Target, osmotically inducible protein OsmC from Synechococcales: MTSRTFQFRLRSSQGGPELTSQSVELERLSEEGDWQPQNPSLSTPPFRLHLIALLLCLHVHLISEARERQIPLQQVLADLSVTVSNSWDLEAVVAAFQLRLDPGASAEARAHASDEAIGAMRQRMQHSPVPRNRPAAVPMTLTIALQN

Starting binder, an antibody Fv with heavy chain (H:) and light chain (L:), each numbered sequentially: VH: DVQLQESGPSLVKPSQTLSLTCSVTGDSIRAGFWSWIRKFPGNRLEYMGYVSGEGLTLYNPSLKSRISITRDTSKNQYYLDLNSVTTEDTATYYCANELLDYWGQGTLVTVSA VL: DIVLTQSPATLSVTPGNSVSLSCRASQSIDNDLHWYQQKSHESPRLLIKAASVRESGIPSRFSGSGSGTDFTLSINSVETEDFGMYFCQQTYNTPFTFGGGTKLEIK

In silico complex, binder last:
């Protein structure tokens, strides 16, 4: 077994009713075990760009879904783990999102983040353009949890 | 290859906290997602939750905040704490990697007075 | 919660014959369905992922099919080492859930 795992994490913050992104930070776990900031460019290895695109597509659609549902989102934390074979074939994708709602939001607004809404958001994210164009044999597990 | 091994008490009294350790060798838990699953008498399996290498968690809602999964990357171990146990928590507990293709041997935990 | 219903609960078979095990989901789960084998006193073993993709090292007599709500694990020419419990699991939506299992036993 010679599979390797690529690990990325993302932190973003949102403000206002349109959930405008105030910051987005992306890091990759190096082989030495250090988190390294990622600023993608034309010099970024293409396979790494592909993996980053998976996470960013999920994130963009998460924000869009939360906005449409009037979820009072303040912060997003995300982890992406991608398992790759020795021959550079994708084997599995696991993504976990942790959402923090605005602590000043009303109970009514916070209730927009119901279990049903979260489930629907997950489905839309999984079927967004970059994730849905992965090979069909590559499973994707996507989870979303609310942080209190 | 990755190997996982559960350890902890085999007997816990009702209302106490069940605490288990999973020791991982052959890979670093700094990457990926690390799970706990349990099997009840009668062959029913329940996915309990996971912790990521960075400490993000997801828990089965059926455990109603009784559950905590944590990790220590310096020891390459992750942990299960299940509070306020009852006899209905008697089960064989397994740790497993994110793809559930590597499982520990399982440890039976009995909850009884 | 997504309920996975496995049938039959017990399946008796003479070695050399072929069998099919059923898993039905309470809602569509696309192909996010996985099959596990568990023999007595052993940990579960992943057989099939994503409904139809055989895990590395799994004999070709095992195959999976289906999508949506109806899934099948097929074992062609059952061997004596194949007897034990078989579970399906979905990762479509949280909480992830397992089926109740099918016991494959010698006839």
């Amino acid at each position: 077994m010679t599979s390797r795992t690529f690990q990325f994490r993302l932190r973003s913050s949102q403000g206002g009713p349109e959930l405008t992104s105030q910051s987005v930070e992306l890091e990759r776990l190096s082989e030495e075990g250090d988190w390294q900031p990622q600023n993608p460019s034309l010099s970024t290895p293409p396979f790494r760009l592909h993996l980053i695109a998976l996470l960013l597509c999920l994130h963009v659609h998460l924000i869009s879904e939360a906005r449409e549902r009037q979820i009072p989102l303040q912060q997003v934390l995300a982890d992406l783990s991608v398992t790759v074979s020795n021959s550079w074939d994708l084997e599995a994708v696991v993504a976990a999102f942790q959402l923090r709602l605005d602590p000043g939001a009303s109970a009514e607004a916070r209730a927009h983040a119901s279990d049903e809404a979260i489930g629907a958001m997950r489905q839309r994210m999984q079927h967004s353009p970059v994730p849905r164009n992965r090979p069909a044999a590559v499973p994707m597990t996507l989870t979303i949890a609310l942080q209190n | 290859d990755v190997q996982l091994q559960e350890s902890g008490p085999s007997l816990v009294k009702p209302s106490q906290t069940l605490s288990l350790t999973c020791s991982v060798t052959g890979d670093s838990i700094r990457a990926g997602f690390w799970s706990w699953i349990r099997k009840f008498p009668g062959n029913r399996l329940e996915y309990m939750g996971y912790v990521s290498g960075e400490g993000l968690t997801l828990y089965n809602p059926s455990l109603k905040s009784r559950i905590s999964i944590t990790r220590d990357t310096s020891k390459n171990q992750y942990y299960l704490d299940l509070n306020s146990v009852t006899t209905e928590d008697t089960a064989t507990y397994y740790c497993a990697n994110e793809l559930l293709d590597y499982w520990g041997q399982g440890t039976l935990v009995t909850v009884s007075a | 919660d997504i309920v996975l219903t496995q049938s039959p609960a017990t399946l008796s078979v003479t070695p050399g014959n072929s069998v099919s095990l059923s898993c039905r989901a309470s809602q569509s789960i696309d192909n996010d369905l996985h099959w596990y084998q568990q023999k007595s006193h052993e940990s579960p073993r992943l057989l099939i992922k994503a409904a139809s993709v055989r895990e590395s090292g799994i004999p070709s007599r095992f195959s999976g099919s289906g999508s949506g709500t109806d899934f099948t694990l097929s074992i062609n020419s059952v061997e004596t080492e194949d007897f034990g419990m078989y579970f399906c699991q979905q990762t479509y939506n949280t909480p992830f859930t397992f089926g109740g299992g099918t016991k494959l036993e010698i006839k």

Everything here is computed, not measured: a structure prediction model supplied the structures, and its confidence in each interface was used to infer what each sequence change did to binding.

## Mutant 1: H:L58I

We began in CDR-H2 with H:L58I. In the starting design, which was our first working design, H:L58 rested its greasy side chain against target T143, on a strand. Isoleucine has the same number of carbons and is just as hydrophobic, but it branches closer to the backbone.

If you make H:L58I in this binder, predicted binding to the target goes down. The working design stayed as it was. The model could not settle on a position for the isoleucine, so there were no new contacts to read. Since hydrophobicity hardly changed, side-chain shape is the likelier cause, though that is an inference.

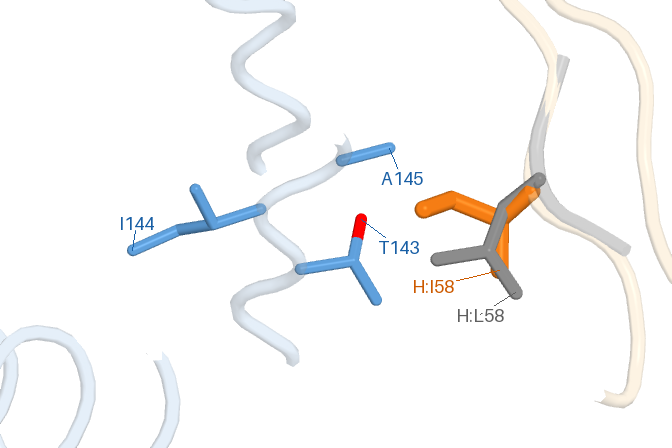
H:L58I, with the old side chain in gray, the new one in orange and target residues T143, I144 and A145 in blue. Only one of the repeated predictions is pictured each time, with dashes for its possible hydrogen bonds; some don't hold up in repeat predictions, and the text doesn't count them.

## Mutant 2: L:N93E

Next came CDR-L3, at the light chain's edge of the interface. L:N93 hydrogen-bonded to target R122, a helix residue, and lay against it. The mutation L:N93E put a negative charge opposite that positive arginine. On paper, that sounds attractive.

Per the run, L:N93E appears to compromise predicted binding, and we did not carry it forward. The glutamate had no reliable modelled position, so we could not say whether it ever met R122. The contacts don't explain the loss; all we can say is that opposite charges were not enough to earn a better prediction.

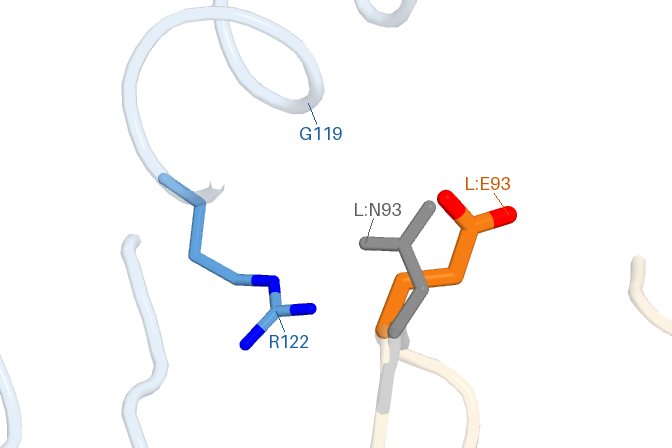
L:N93E beside target residues G119 and R122.

## Mutant 3: H:E98Q

H:E98 sits in CDR-H3, over the target's strands. It hydrogen-bonded to target S81 and touched V94. H:E98Q kept nearly the same size and shape, but replaced a charged carboxylate with a neutral amide.

The predicted effect of H:E98Q on binding was positive, and large. It became the new working design. Oddly, the glutamine itself made less contact than the glutamate had: the hydrogen bond to S81 was gone, leaving only light touches on V94 and T141. Elsewhere, H:R30 now lay against target G33. Contacts alone don't account for such a gain. One possible reason is that a neutral amide is easier to bury against a largely uncharged patch than a full negative charge.

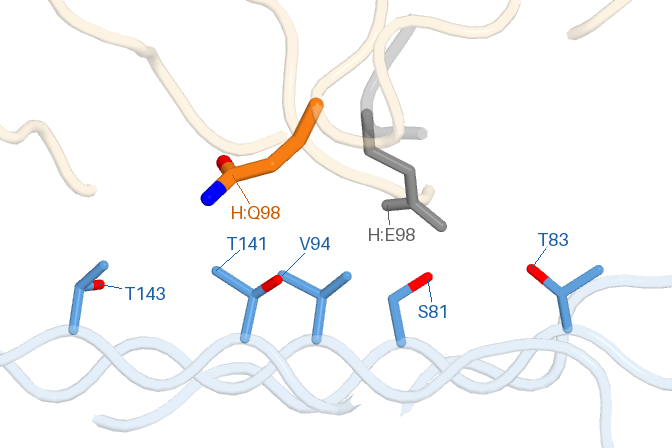
H:E98Q among target residues S81, T83, V94, T141 and T143.

## Mutant 4: L:F96Q

L:F96, at the end of CDR-L3, set its aromatic ring against target T141 and T143, neighbors on one strand. The mutation L:F96Q exchanged that ring for a flexible, polar amide.

For predicted binding to the target, L:F96Q was harmful, so the working design kept its phenylalanine. The glutamine managed only a slight touch on T141 and lost T143 altogether. The contact between H:R30 and G33 disappeared too. The likely reason is the loss of a broad hydrophobic surface, with no modelled hydrogen bond from the glutamine to make up for it.

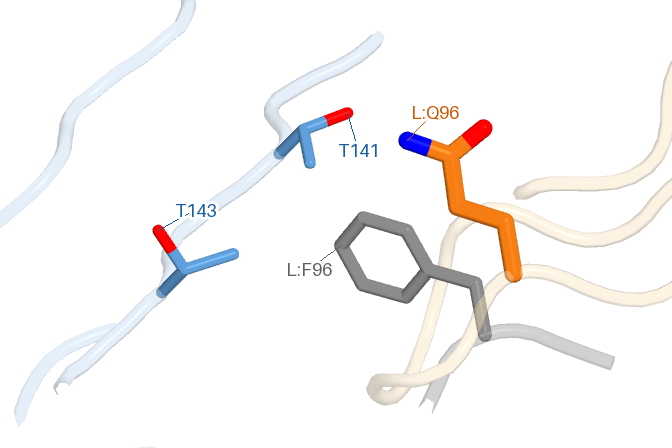
L:F96Q with target residues T141 and T143.

## Mutant 5: H:Y50N

H:Y50, in CDR-H2, did two jobs in the working design: its ring covered target A96 and T143, and it hydrogen-bonded to T143. H:Y50N kept a polar group but gave up the ring.

We evaluated H:Y50N, and this binder was predicted to bind more weakly than the working design, which therefore stayed in place. The asparagine held no lasting contact with the target, and H:R30 again let go of G33. It seems likely that the shorter side chain could not replace the tyrosine's aromatic surface.

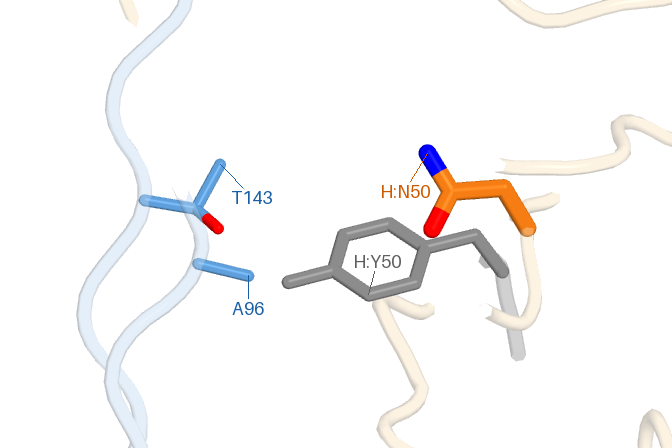
H:Y50N beside target residues A96 and T143.

## Mutant 6: L:T91D

L:T91 is another CDR-L3 residue, and in the working design it did little, just grazing target T141. L:T91D put a negative charge there in place of a small, neutral side chain. With so little contact at stake, how much could it matter?

If you make L:T91D in this binder, predicted binding to the target goes down, and by a large margin. We left the threonine alone. The model gave no dependable position for the aspartate. A plausible reading is that a charge was poorly suited to this spot beside a neutral threonine, with no positive partner modelled for it.

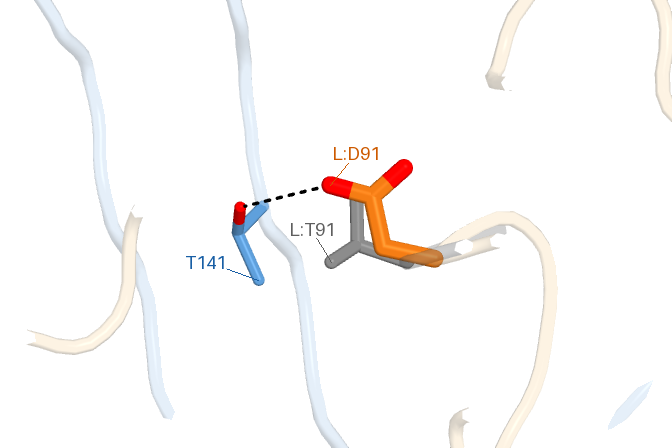
L:T91D near target residue T141.

## Mutant 7: L:Y92V

Right next door, L:Y92 faced the target's helix. Its backbone hydrogen-bonded to R122, while its side chain hydrogen-bonded to Q123 and lay against it. L:Y92V removed both the ring and the hydroxyl.

Per the run, L:Y92V appears to compromise predicted binding severely, and the tyrosine stayed in the working design. The backbone hydrogen bond to R122 survived, as it could, since it never depended on the side chain. Everything with Q123 went, and so did the contact between H:R30 and G33. The likely cost was the tyrosine side chain itself, which offered both surface and polarity to the helix.

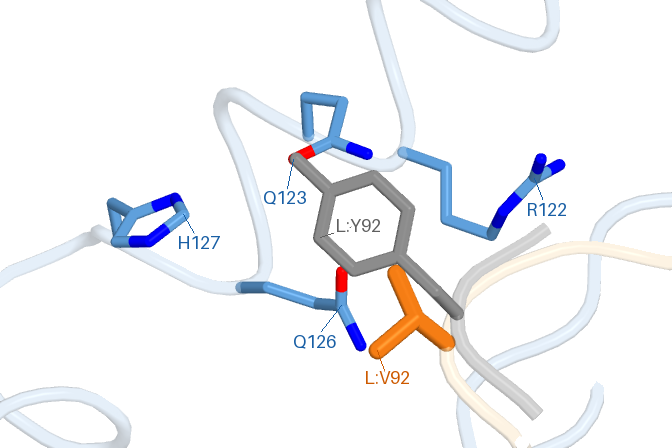
L:Y92V facing target residues R122, Q123, Q126 and H127.

## Mutant 8: H:L58F

We returned to H:L58 in CDR-H2, still resting on target T143. This time the mutation was H:L58F, a larger and aromatic side chain, but still hydrophobic.

The predicted effect of H:L58F on binding was neutral, so leucine stayed in the working design. The phenylalanine kept the same contact with T143 and added no other. That fits a simple inference: this position needs a hydrophobic side chain that can reach T143, and both leucine and phenylalanine can.

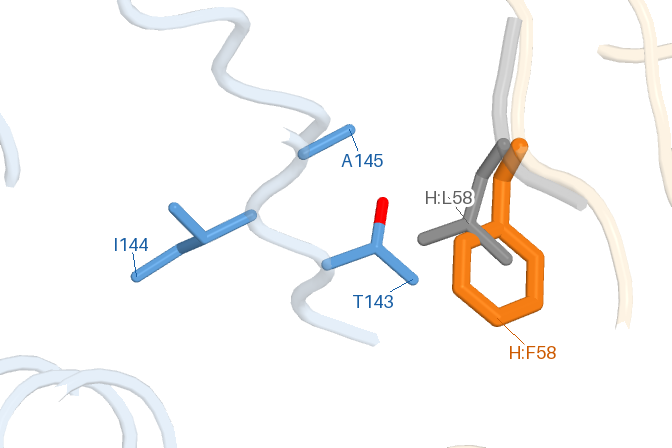
H:L58F with target residues T143, I144 and A145.

## Mutant 9: H:Y50K/L:Y92N/L:T94L

Here three mutations arrived together. H:Y50K replaced the tyrosine that covered A96 and T143 and hydrogen-bonded to T143. L:Y92N replaced the tyrosine facing Q123 on the helix. L:T94L, in CDR-L3, replaced a threonine that touched T143.

For predicted binding to the target, the combination was very harmful, and none of it was carried forward. None of the three new side chains had a trustworthy position. We can't divide the blame, but losing two interface tyrosines at once is a likely part of it: H:Y50N and L:Y92V had each lowered the prediction alone. L:T94L remains unjudged.

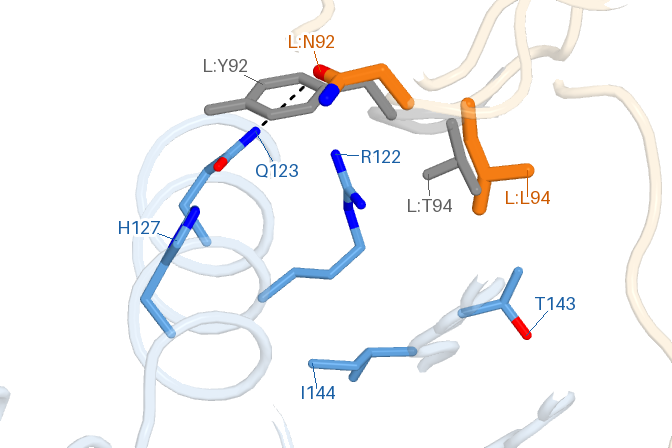
L:Y92N and L:T94L, with target residues R122, Q123, H127, T143 and I144.

## Mutant 10: L:D32G/L:T91N/L:T94R

Another triple, all in the light chain. L:D32, in CDR-L1, lightly touched target Q126 and M140. L:T91 grazed T141, and L:T94 rested on T143. The mutations were L:D32G, L:T91N and L:T94R.

We evaluated the triple, and this binder was predicted to bind about as strongly as the working design, which we kept. There was plenty of rearrangement underneath. L:N91 hydrogen-bonded to T141 and lay against it. L:R94 formed a salt bridge with D115 and a hydrogen bond to the backbone of I144. Meanwhile L:G32 touched nothing, L:Y92 shifted its packing from Q123 to R122, and H:R30 lost G33. Perhaps gains and losses canceled, but the triple can't tell us which mutation did what.

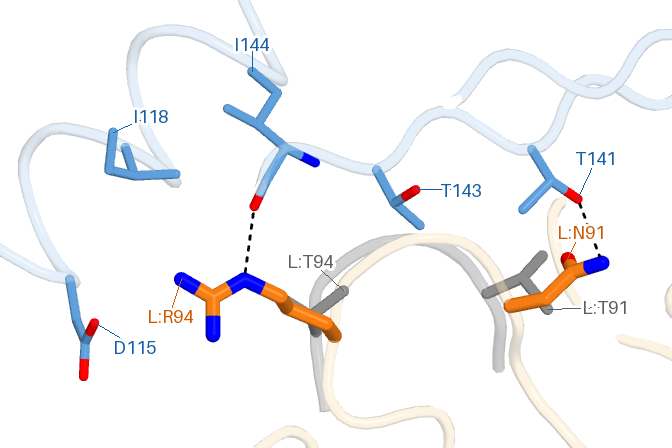
L:T94R and L:T91N, with target residues D115, I118, T141, T143 and I144.

## Mutant 11: H:F33L/L:D30E/L:F96Y

This triple spanned both chains. H:F33, in CDR-H1, spread its ring over target D79, S81, V94 and A96. L:D30, in CDR-L1, hydrogen-bonded to H127. L:F96 covered T141 and T143. The mutations were H:F33L, L:D30E and L:F96Y, each fairly conservative on paper.

If you make all three in this binder, predicted binding to the target goes down, and steeply. The working design was unchanged. None of the new side chains could be placed with confidence. Trading the H:F33 ring for a smaller leucine may have contributed, but nothing here separates the three.

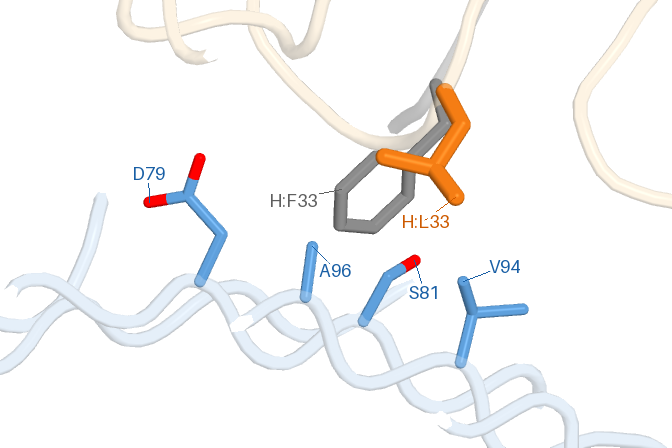
H:F33L over target residues D79, S81, V94 and A96.

## Mutant 12: H:E54S

H:E54, in CDR-H2, looked busy. It formed a salt bridge with target R9, hydrogen-bonded to W35, and lay against R9, W35 and D79. H:E54S cut it down to a small, neutral hydroxyl. Would you give up a salt bridge?

Per the run, H:E54S appears to boost predicted binding, by a large margin, and it became the new working design. The serine dropped R9 and W35 and hydrogen-bonded to D79 instead. A likely reason is charge: the glutamate had been held against D79, another acid, and the serine removed that repulsion. Even so, the contact list alone would not have predicted a gain this large.

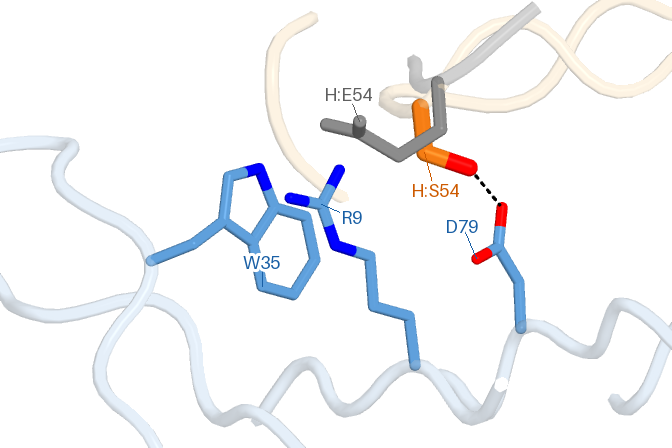
H:E54S with target residues R9, W35 and D79.

## Mutant 13: H:L58Y

With serine now at H:54, we came back to H:L58 and its contact with T143. H:L58Y brought in an aromatic ring carrying a hydroxyl.

The predicted effect of H:L58Y on binding was neutral, and leucine stayed. The tyrosine kept the contact with T143, without a modelled hydrogen bond of its own. Over in the light chain, the backbone of L:Y92 picked up a hydrogen bond to Q123. As with phenylalanine, the ring probably just stood in for leucine's hydrophobic surface.

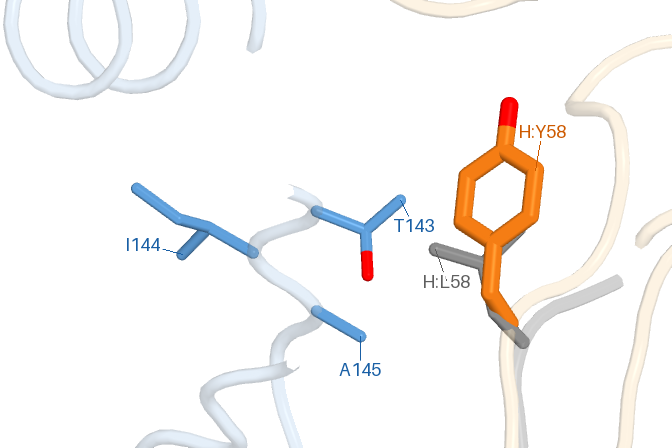
H:L58Y with target residues T143, I144 and A145.

## Mutant 14: L:D32L

L:D32, in CDR-L1, still only skimmed target Q126 and M140. L:D32L replaced its charge with a hydrophobic side chain.

For predicted binding to the target, L:D32L was inconsequential, so the aspartate stayed. Yet the leucine did find a place, against P139 and M140. L:T91 gained a hydrogen bond and closer contact with T141, and L:Y92 settled against R122. On the other side of the ledger, H:Y50 lost its packing against T143, L:K49 left P139, and L:Y92 lost its hydrogen bond to Q123. Those losses may have offset the new hydrophobic contact.

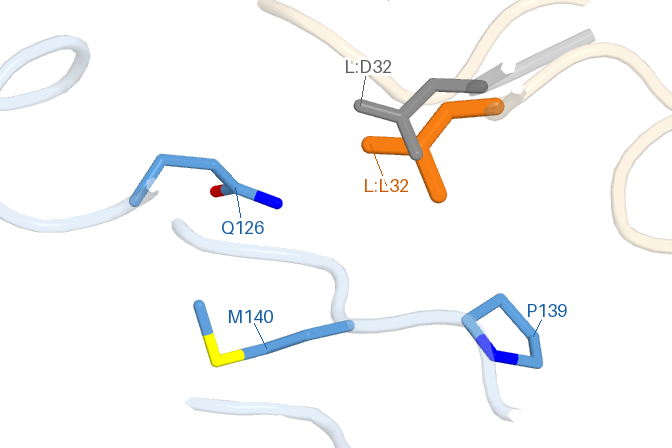
L:D32L near target residues Q126, P139 and M140.

## Mutant 15: L:R54L

L:R54 belongs to CDR-L2 but had no lasting contact with the target. L:R54L removed a positive charge and added a hydrophobic side chain.

We evaluated L:R54L, and this binder was predicted to bind about as strongly as the working design, which kept its arginine. The leucine didn't reach the target either. With no contact before or after, a flat prediction is what you would expect.

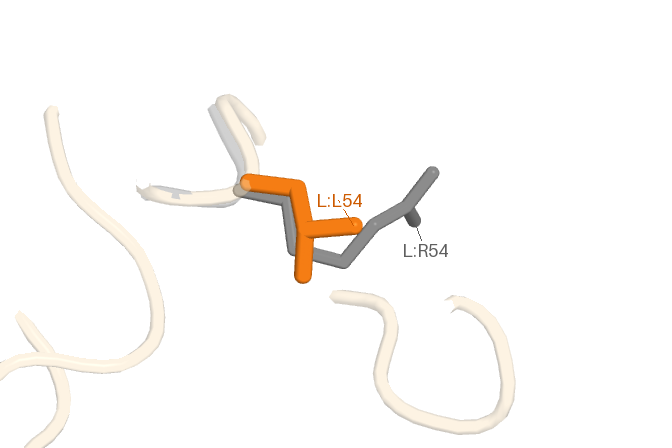
L:R54L, with no target residue close enough to be drawn.

## Mutant 16: L:N93Q

Back to L:N93, which hydrogen-bonded to R122 on the helix and lay against it. L:N93Q kept the neutral amide and lengthened the side chain by one carbon.

If you make L:N93Q in this binder, predicted binding to the target stays put, more or less. We kept the asparagine. The glutamine only brushed R122, without the hydrogen bond, and L:K49 lost P139. So that hydrogen bond was apparently not critical to the prediction. A neutral amide seems to be tolerated here at either length.

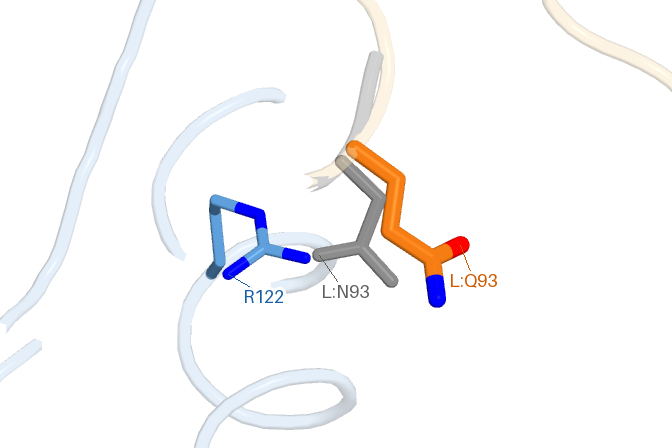
L:N93Q beside target residue R122.

## Mutant 17: H:A31G/H:L100F/L:D32L

Three mutations again. H:A31, in CDR-H1, rested on target Q7. H:L100, in CDR-H3, had no lasting target contact. L:D32 only skimmed Q126 and M140. The mutations were H:A31G, H:L100F and L:D32L.

Per the run, the combination appears to boost predicted binding, a plain gain, and it became the working design. L:L32 lay against P139 and M140, H:Q98 hydrogen-bonded to S81, and L:T91 hydrogen-bonded to T141. H:G31 lightly touched Q7 and L29, while H:F100 still touched nothing. L:Y92 moved from Q123 to R122, and L:K49 lost P139. Because L:D32L alone had been neutral, the gain probably needed one or both heavy-chain mutations, but we can't say which.

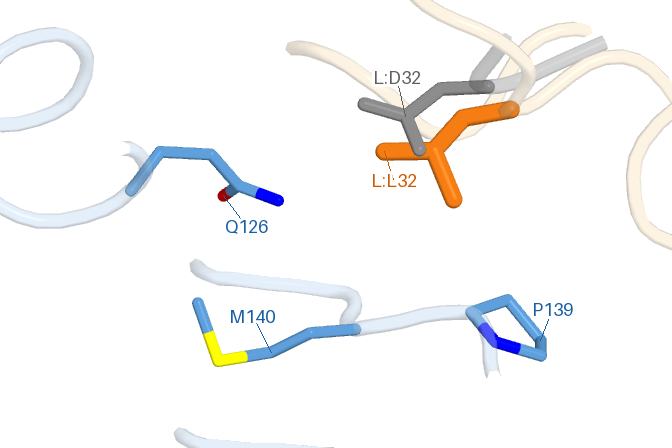
L:D32L, from the triple mutant, near target residues Q126, P139 and M140.

## The final design

That triple mutant was the overall best, predicted to bind far more strongly than the start. It carried H:A31G, H:E54S, H:E98Q, H:L100F and L:D32L.

Final design, heavy and light chains: VH: DVQLQESGPSLVKPSQTLSLTCSVTGDSIRGGFWSWIRKFPGNRLEYMGYVSGSGLTLYNPSLKSRISITRDTSKNQYYLDLNSVTTEDTATYYCANQLFDYWGQGTLVTVSA VL: DIVLTQSPATLSVTPGNSVSLSCRASQSIDNLLHWYQQKSHESPRLLIKAASVRESGIPSRFSGSGSGTDFTLSINSVETEDFGMYFCQQTYNTPFTFGGGTKLEIK

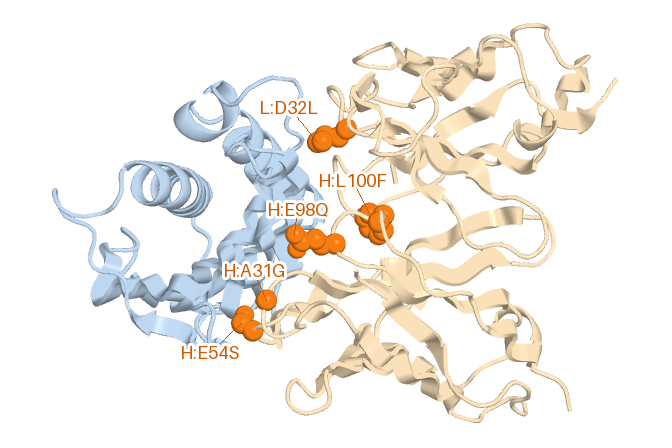
The whole final complex, with the target in pale blue, the binder in pale orange and the side chains that differ from the start as orange spheres.

## What this target wants from a binder

The predictions favor aromatic side chains at the core. Keep tyrosine at H:50, over A96 and T143, and at L:92, facing the helix at R122 and Q123. Keep phenylalanine at L:96, against T141 and T143; glutamine lost there, and tyrosine was tried only within a losing triple. H:F33 covers D79, S81, V94 and A96 and is worth keeping, though its replacement was never tested alone.

At H:58, the predictions favor a hydrophobic side chain that reaches T143. Leucine, phenylalanine and tyrosine were about equal, while isoleucine was worse.

They also favor small or neutral polar groups over acids at several positions: serine at H:54 near D79, glutamine at H:98 near S81 and V94, and asparagine or glutamine at L:93 near R122. Avoid aspartate at L:91, beside T141. This is no ban on acids, since L:D30 hydrogen-bonds to H127 in the final design.

L:32 is permissive: aspartate and leucine were about even in the one direct comparison. L:54 is out of reach, so changes there are unlikely to help through direct contact.

Finally, don't just count contacts. The two largest predicted gains, H:E98Q and H:E54S, both gave up contacts at the mutated residue.